# Mutating a nanobody against Atc_2609

The target is the UPF0235 protein Atc_2609 from Acidithiobacillus.

Target sequence: MQTPWRPSGSAAGTLTVQVQPGARDDCVVGYHGDALKIRLRARAVDGAANAALLSFLARRLDLGPGQVVLRHGTHSRRKVLVLSELCSHQRQLLDLLLSQSAPVEPHDHRHRPKP

Starting nanobody, numbered sequentially along the chain: QVKLEESGGGLVQAGGSLRLSCAASGSISRILIIGWFRQAPGKEREFVADILWDDGDPYYADSVKGRFTIYRDNYKNTVYLQMNSLKPEDTAVYYCNAQRLGTGEKYWGQGTQVTVSS

Co-folded model of the target and the binder:
């Protein structure tokens, strides 16, 4: 229960995000509880951070129009998004983002290739 | 366009139950998310619950989790909000809301009054 992504079939699901607006850079920071923590340069006023969040994720995950929608958290730093109609490439980008952002195991030899 | 029509509101004693209905008509194939908001007098409108139109995945506000259940009838274009263990603080006008695929445009019903007496 500590994953930001909750799938709904193979091509859709909800992504929980914790937004830090007014930051120096747009980037994914890691997990914040069951949320993906994202810093955004945009300020948290009049929907600017919401639009920046949707644009940031669309670019990061190669999403087309309407594939990411704000479900909840219009006026909250904790936001719930719906991703829909994901192709296999977009799903792979999402899986990579989630794995790269997850807390690191104490001993991680799964990333050690063998010649 | 999508038209939303709420029903099922009324007066109920604390601890009681009500079921709200929201009938959707019009361009319903464009609905992505449908659910409920509420607004008590003098307060801002707040989220209650919603459901993804296609697969029925629900999401609840913390204040109603475990007491309210949202679900869709696959044979009718109707979403229900089952409200159990009602409290006086649940008193509000309840609005059905739908959000459009692609644009995120929101459609609102006229509202139905729920009054919970102590």
């Amino acid at each position: 229960m500590q994953t930001p992504w909750r799938p709904s079939g193979s091509a859709a699901g909800t992504l929980t995000v914790q937004v830090q607006p007014g930051a120096r850079d747009d980037c994914v920071v890691g997990y914040h509880g069951d949320a993906l923590k994202i810093r955004l340069r945009a300020r948290a006023v009049d929907g600017a951070a919401n639009a920046a969040l949707l644009s940031f994720l669309a670019r990061r995950l190669d999403l087309g129009p309407g594939q990411v929608v704000l479900r909840h958290g219009t006026h909250s730093r904790r936001k719930v998004l719906v991703l829909s109609e994901l192709c296999s490439h977009q799903r792979q980008l999402l899986d990579l983002l989630l794995s790269q952002s997850a807390p690191v195991e104490p001993h991680d030899h799964r990333h050690r290739p063998k010649p | 366009q999508v038209k939303l029509e709420e029903s099922g509101g009324g007066l109920v004693q604390a601890g009681g139950s009500l079921r709200l209905s929201c009938a959707a008509s019009g361009s319903i194939s464009r609905i992505l998310i449908i659910g409920w908001f509420r607004q008590a007098p003098g307060k801002e409108r707040e989220f209650v619950a919603d459901i993804l139109w296609d697969d029925g995945d629900p999401y609840y506000a913390d204040s109603v989790k475990g007491r309210f259940t949202i679900y869709r009838d696959n044979y009718k274009n109707t979403v229900y909000l089952q409200m159990n263990s009602l409290k006086p603080e649940d008193t509000a006008v309840y609005y059905c809301n739908a959000q459009r695929l692609g644009t995120g445009e929101k459609y609102w019903g006229q509202g139905t009054q729920v009054t919970v007496s102590s």

All structures here are predicted, and every effect on binding is computed from those models rather than measured.

## Step 1: L32V and L52W

We shorten the binder's L32 in CDR1 and enlarge L52 in CDR2. Neither leucine has an assignable partner, because the starting design has no reliable placement on the target. Introduce L32V and L52W and what you get is a decline in predicted binding. The variant cannot be placed either, so contacts offer no explanation. The starting design remains our baseline, the best design so far.

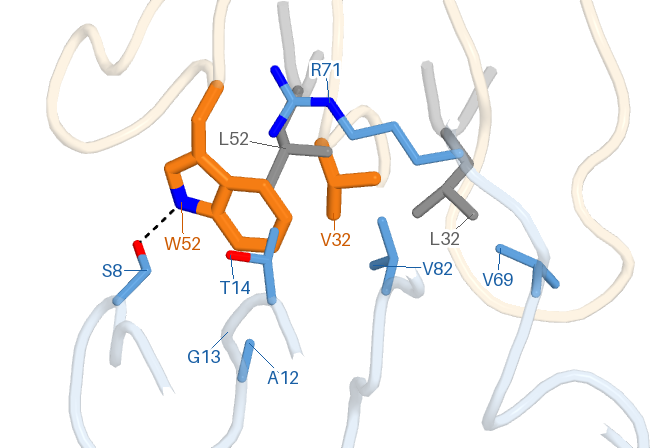
L32V and L52W near target T14, V69, R71 and V82, with old side chains gray, new ones orange and target residues blue. Each close-up shows one of several predicted models, with close polar atoms joined by dashes; a bond that most other predictions lack is treated as absent in the text.

## Step 2: K106T

The binder's K106, in CDR3, also has no known partner, and threonine removes its positive charge. Applied to the baseline, K106T is roughly neutral for predicted binding. The docking stays uncertain, and we keep the lysine.

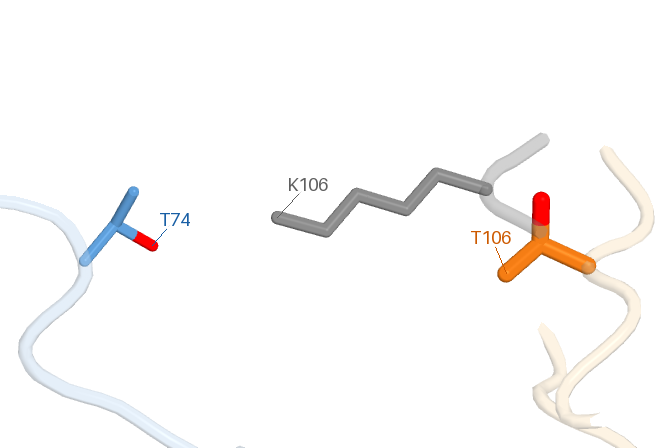
K106T shown with target T74.

## Step 3: L32F and D50N

Next we put an aromatic ring at binder position 32 and neutralize D50 in CDR2, again with no established contacts to go on. The resulting binder is predicted to hold the target more loosely than the baseline. With the orientation still unresolved, we cannot say why, and both mutations are dropped.

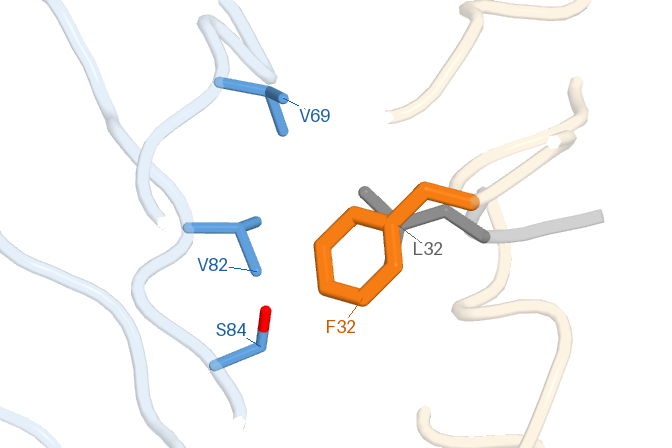
L32F with target V69, V82 and S84.

## Step 4: I51L and L52T

In CDR2, I51 becomes its isomer and L52 becomes smaller and more polar; neither has a defined contact yet. Put simply, I51L and L52T make this binder stick less tightly in the prediction. There is still no trustworthy complex to interpret, and the baseline stands.

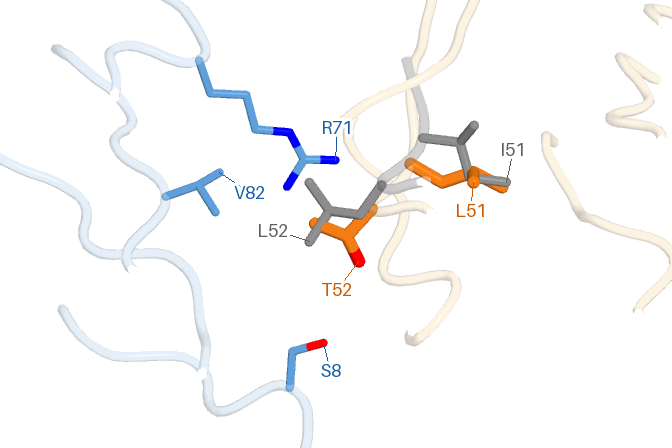
I51L and L52T with target S8, R71 and V82.

## Step 5: L101K and G104L

These CDR3 mutations trade a leucine for a positive charge and give a glycine a hydrophobic side chain. Neither original residue has an identifiable partner. Under L101K and G104L, predicted binding is far better, and the pair becomes the baseline.

The nanobody now settles into a definite position. K101 lies against the target's E85, while L104 grazes the target's V68 and V69. A cation beside a glutamate and a leucine beside valines both make chemical sense, though this step cannot divide the credit.

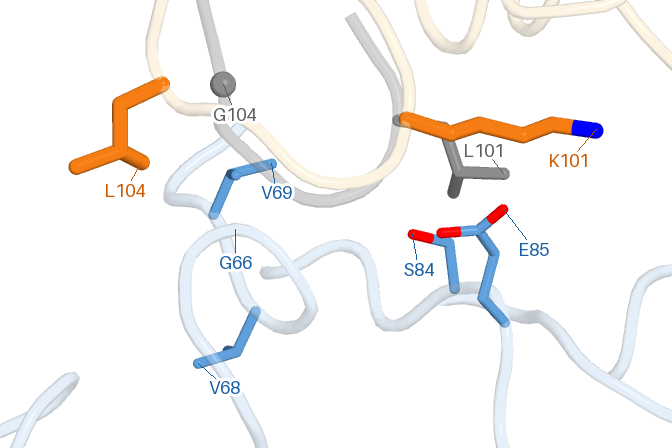
L101K and G104L with target G66, V68, V69, S84 and E85, the old binder overlaid on the new pose.

## Step 6: L52D

The binder's L52 rests against R71, on a target strand, and aspartate offers that arginine an opposite charge. With L52D, the modelled binder appears to bind much less tightly. It loses its defined placement, and we keep L52. An arginine has a long hydrocarbon stem as well as a charged tip, and the likely lesson is that this position needs a nonpolar group that fits against it.

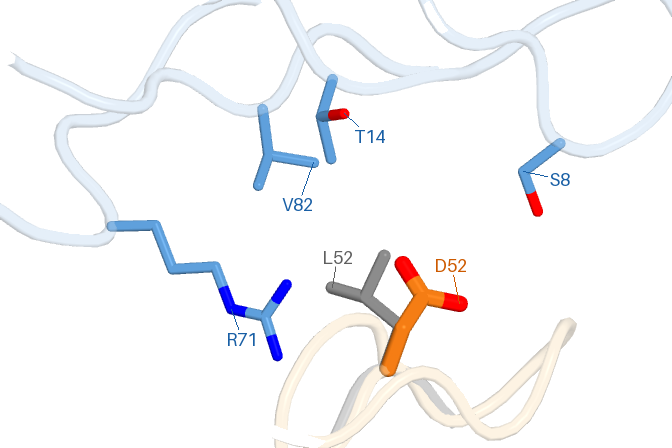
L52D with target S8, T14, R71 and V82, the variant overlaid on the earlier pose.

## Step 7: I51E, D54R and Y59H

In CDR2, I51 brushes the target's R71, D54 has no consistent partner, and Y59 leans on the target's H72. Introduce I51E, D54R and Y59H and predicted binding declines.

E51 still only brushes R71, R54 finds no steady partner, and H59 stays against H72. The binder's I33 even gains packing on the target's V82, so the contacts do not explain the decline. None of the mutations is kept.

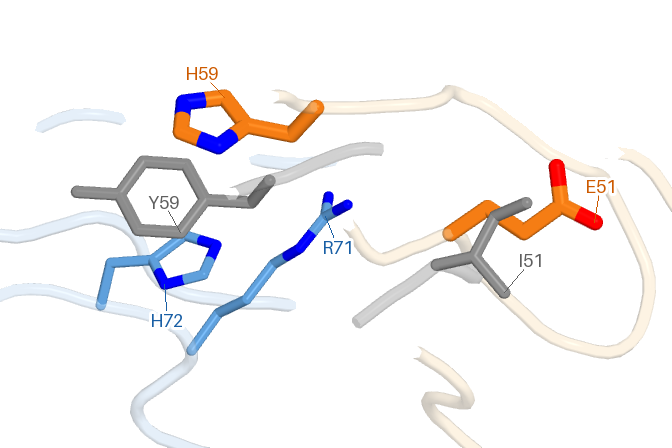
I51E and Y59H with target R71 and H72.

## Step 8: Y59V and G102W

We shrink Y59, which sits against the target's H72, and put tryptophan at G102, which skims the target's P65 and G66. Applied to the baseline, Y59V and G102W strongly disfavor predicted binding. The complex becomes uncertain and the pair is discarded. Tryptophan may be too bulky beside that target loop, but the valine could also be responsible.

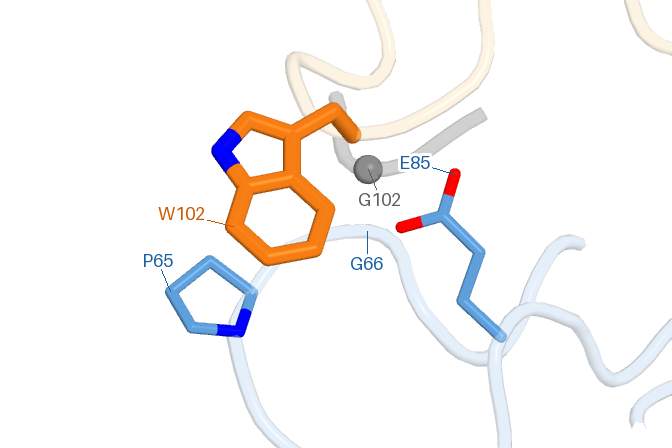
G102W with target P65, G66 and E85.

## Step 9: G102L

This time G102, with its light touch on the target's P65 and G66, changes alone. It is G102L that is being evaluated, and the result is a tighter predicted binder, which becomes the baseline.

L102 packs against the target's E85, and the binder's L104 now sits firmly on the target's G66 and V69. Leucine probably fills space that glycine left empty, and replacing a flexible glycine may also steady CDR3 so that L104 seats better.

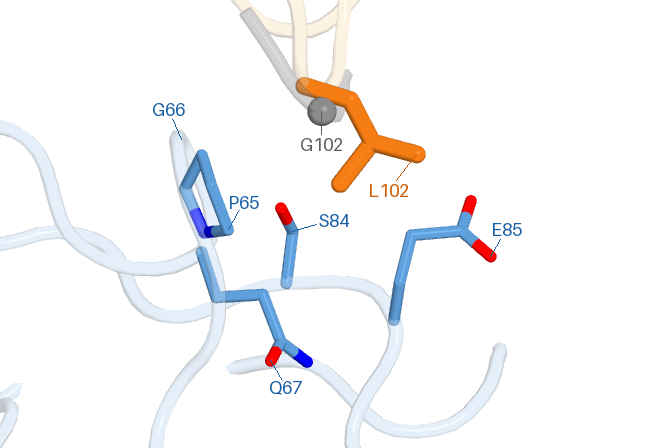
G102L with target P65, G66, Q67, S84 and E85.

## Step 10: K101S

In this baseline the binder's K101 makes only glancing contact with the target's E85. Serine is short and uncharged. Put simply, K101S is predicted to make the binder stick far less tightly.

S101 does hydrogen-bond to E85, but over in CDR2, D57 loses its salt bridge to the target's R6. Lysine's charge and reach probably help position the whole nanobody, since charges attract even without close packing. K101 stays.

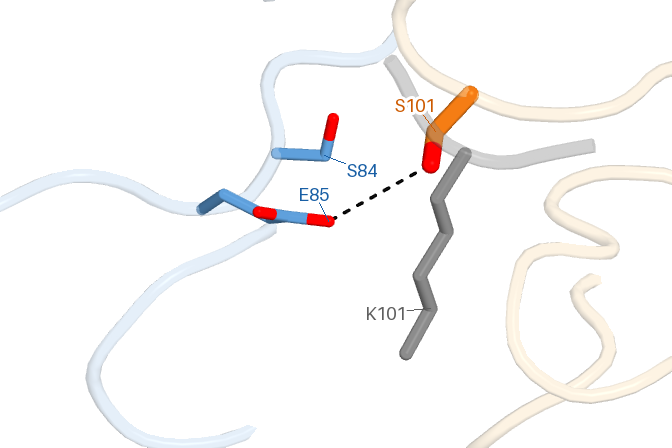
K101S with target S84 and E85.

## Step 11: D50E, D55L and L104D

The binder's D50 forms a salt bridge with the target's R71 and a hydrogen bond with H72. D55 rests on and hydrogen-bonds to the target's S8, and L104 covers G66 and V69. Under D50E, D55L and L104D, predicted binding is far worse.

No reliable arrangement survives, and we keep the baseline. Any of the mutations could be at fault: glutamate displaces a carboxylate, leucine cannot make the side-chain hydrogen bond, and aspartate brings charge to a nonpolar patch.

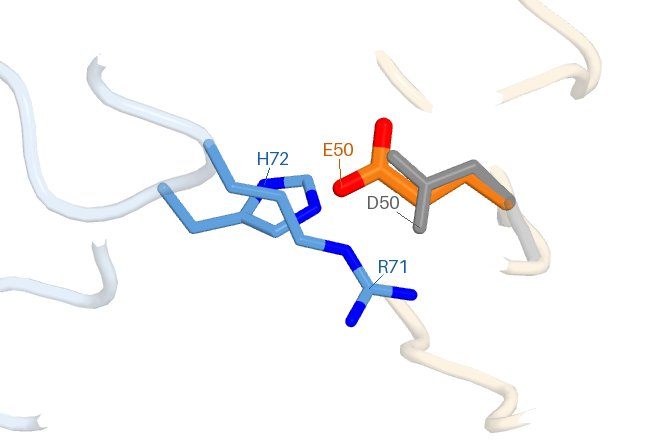
D50E with target R71 and H72, the variant overlaid on the earlier pose.

## Step 12: D50K and D57G

The binder's D50 engages the target's R71 and H72, while D57 forms salt bridges to R6 and R71 and a backbone hydrogen bond with R71. With D50K and D57G, the binder appears in the model to bind far less tightly. Its placement is lost and the pair is rejected. Taking both acids away from R71 while bringing in a lysine plausibly turns attraction into repulsion.

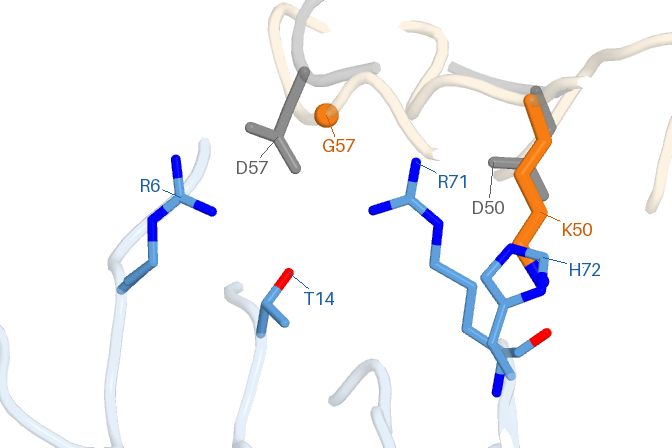
D50K and D57G with target R6, T14, R71 and H72, the variant overlaid on the earlier pose.

## Step 13: D50E and L102M

Both mutations are conservative. D50, paired with the target's R71 and H72, keeps its charge, and L102, against the target's E85, stays hydrophobic. Introduce D50E and L102M and what you get is a steep decline in predicted binding.

The model no longer settles on a docking, and neither is retained. Exact length and shape seem to matter at one or both sites. D50E also featured in step 11, which makes it a suspect, but it is not isolated in either case.

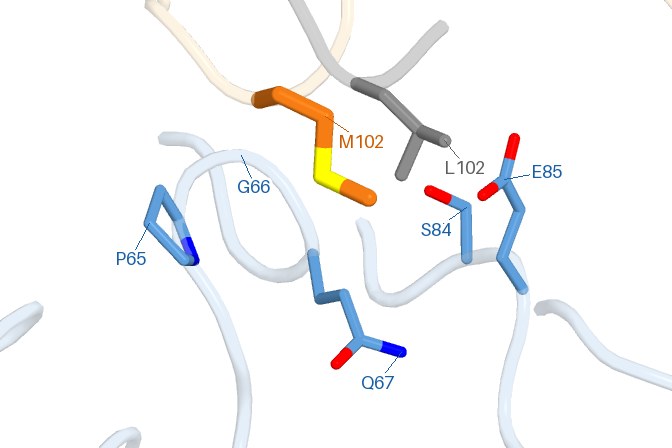
L102M with target P65, G66, Q67, S84 and E85.

## Step 14: L52Y and Y59D

The binder's L52 lies against the target's R71, and Y59 against H72. Applied to the baseline, L52Y and Y59D heavily disfavor binding in the prediction. The variant has no dependable orientation and is set aside. Tyrosine may overfill the leucine's space, or another acid may be unwelcome near the binder's D50 and D57.

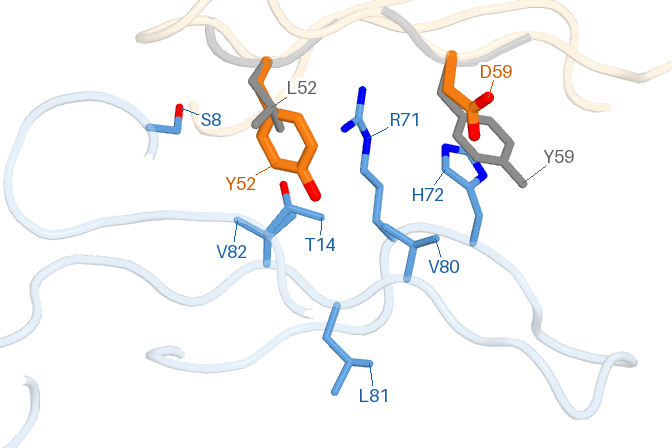
L52Y and Y59D with target S8, T14, R71, H72 and V82, the variant overlaid on the earlier pose.

## Step 15: L32I, D50A and I51V

The binder's L32 packs against the target's V82, D50 bonds to R71 and H72, and I51 just reaches R71. With L32I, D50A and I51V under evaluation, the result is a much looser predicted binder than the baseline, which we keep.

The interface can no longer be defined. Losing the D50 carboxylate is the most obvious chemical cost, although the subtler changes in hydrophobic shape may contribute.

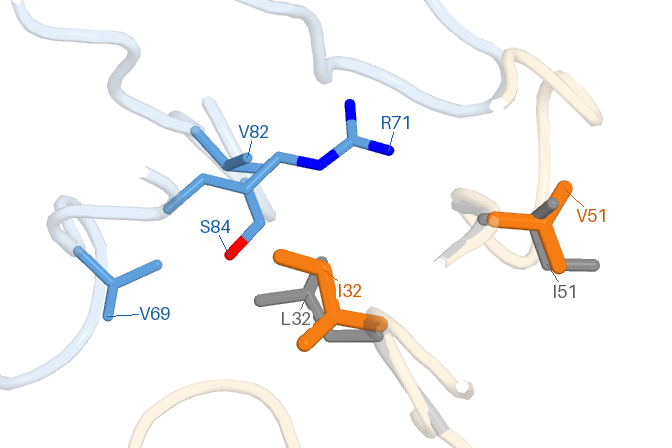
L32I and I51V with target V69, R71, V82 and S84, the variant overlaid on the earlier pose.

## Step 16: R30Y, L32V and L52S

In CDR1, R30 forms a salt bridge with the target's E85 and L32 rests on V82; in CDR2, L52 rests on R71. Put simply, R30Y, L32V and L52S make the modelled binder stick much less tightly. It has no clear seat on the target, perhaps because it gives up a charge pair and hydrophobic surface together. The baseline is unchanged.

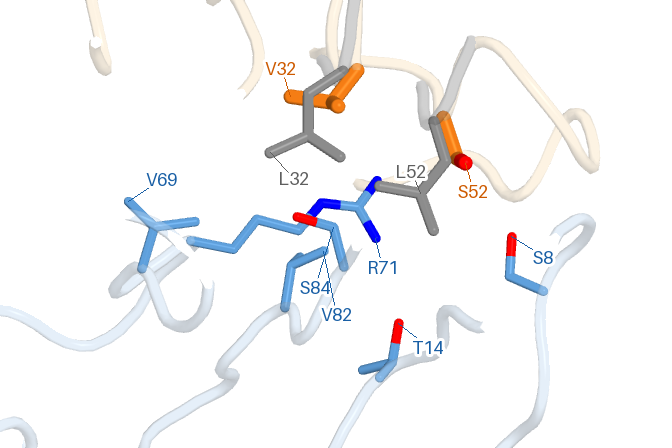
L32V and L52S with target S8, T14, V69, R71, V82 and S84, the variant overlaid on the earlier pose.

## Step 17: Q99R and L102R

We put arginines into CDR3 at Q99, which grazes the target's V69, and L102, which packs against E85. Under Q99R and L102R, predicted binding is much worse.

The new contacts look attractive and do not explain this: R99 hydrogen-bonds to the backbone of the target's L70, and R102 forms a salt bridge with E85. Crowding positive charge around the binder's K101, or losing leucine's fit, may cost more than those bonds return. Both mutations are dropped.

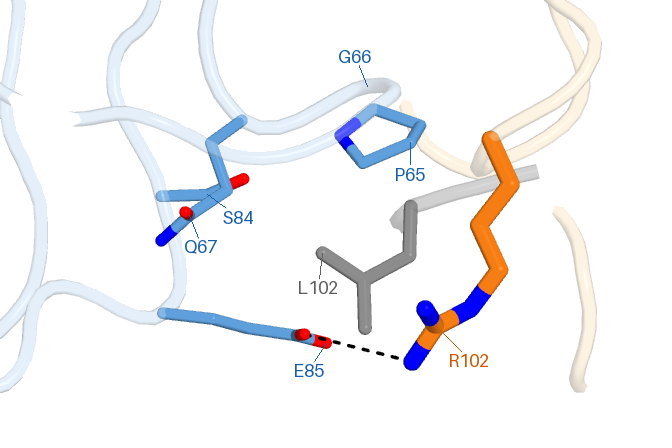
L102R with target P65, G66, Q67, S84 and E85.

## Step 18: D54I, D57N and Y59G

In CDR2, D54 has no steady partner. D57 makes salt bridges to the target's R6 and R71 and a backbone hydrogen bond with R71, and Y59 leans on H72. With D54I, D57N and Y59G, the binder appears to bind more tightly in the prediction, and the set becomes the baseline.

I54 grazes the target's S8, and G59 lightly touches R71 and H72. N57 packs on R6, keeps the backbone bond and makes a further hydrogen bond to R71. Meanwhile the binder's D55 picks up a salt bridge with R6, and D50 now packs against R71 and H72.

Both arginines thus still have an acidic partner. Shedding surplus charge and the tyrosine ring may let CDR2 settle closer, but no single mutation can be credited.

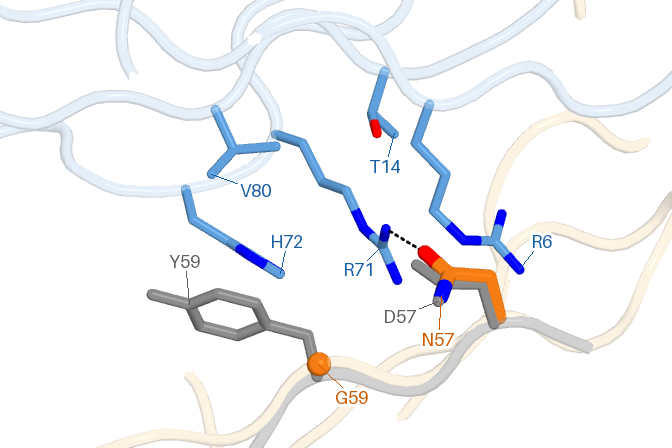
D57N and Y59G with target R6, T14, R71, H72 and V80.

## Step 19: I33M, I51F and L104I

These mutations reshape hydrophobic side chains. The binder's I33 packs on the target's R71 and V82, I51 brushes R71, and L104 covers G66 and V69. Introduce I33M, I51F and L104I and predicted binding falls sharply.

M33 keeps R71 but loses V82, F51 still only brushes R71, and I104 merely skims G66. K101 gains packing on the target's E85, but D55 loses its R6 salt bridge and its packing on S8, and N57 no longer rests on R6. The altered shapes probably shift the nanobody enough to loosen CDR2. We keep the baseline.

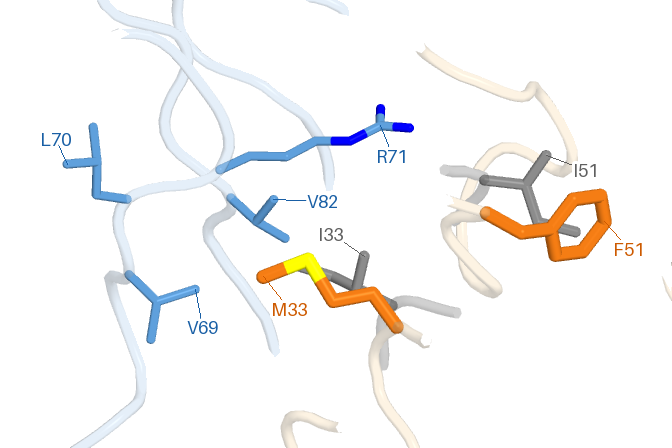
I33M and I51F with target V69, L70, R71 and V82.

## What this target wants from a binder

The best design is the one from step 18, carrying D54I, D57N, Y59G, L101K, G102L and G104L. It is predicted to bind far better than the start, with a confidently modelled interface.

Final sequence: QVKLEESGGGLVQAGGSLRLSCAASGSISRILIIGWFRQAPGKEREFVADILWIDGNPGYADSVKGRFTIYRDNYKNTVYLQMNSLKPEDTAVYYCNAQRKLTLEKYWGQGTQVTVSS

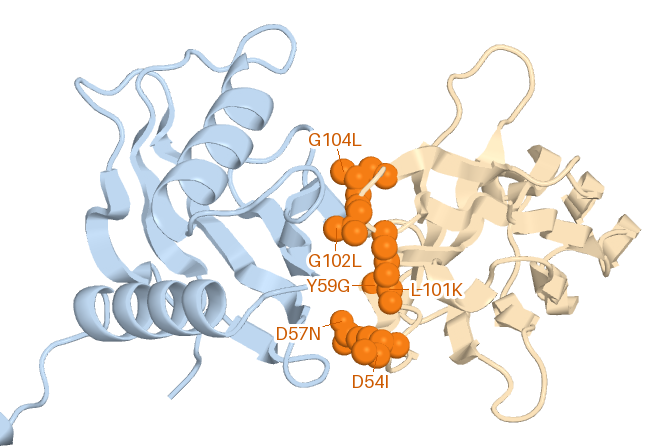
The final complex, with the target pale blue, the binder pale orange and side chains that differ from the start as orange spheres.

The predictions favor a mixed polar and hydrophobic setting for the target's R71. The binder's D50 supplies a short acid that also hydrogen-bonds to H72, N57 adds hydrogen bonds, and I33 and L52 pack against the arginine. Those aliphatic residues join L32 on the target's V82, while framework F47 rests on H72. Nearby, the binder's D55 serves the target's R6 and S8.

In CDR3, the models favor lysine at 101, salt-bridged to the target's E85, leucine at 102 packed against the same glutamate, and leucine at 104 over G66 and V69.

The clearest things to avoid, each tested alone, are aspartate at binder position 52 and serine at 101. Every variant that replaces D50 or L32 also fares worse in the predictions, though always alongside other mutations. Extra charge is no sure gain: a new salt bridge to E85 accompanies a large predicted loss, while the favored design sheds the acids at 54 and 57. The predictions reward well-placed charges supported by closely fitting aliphatic side chains.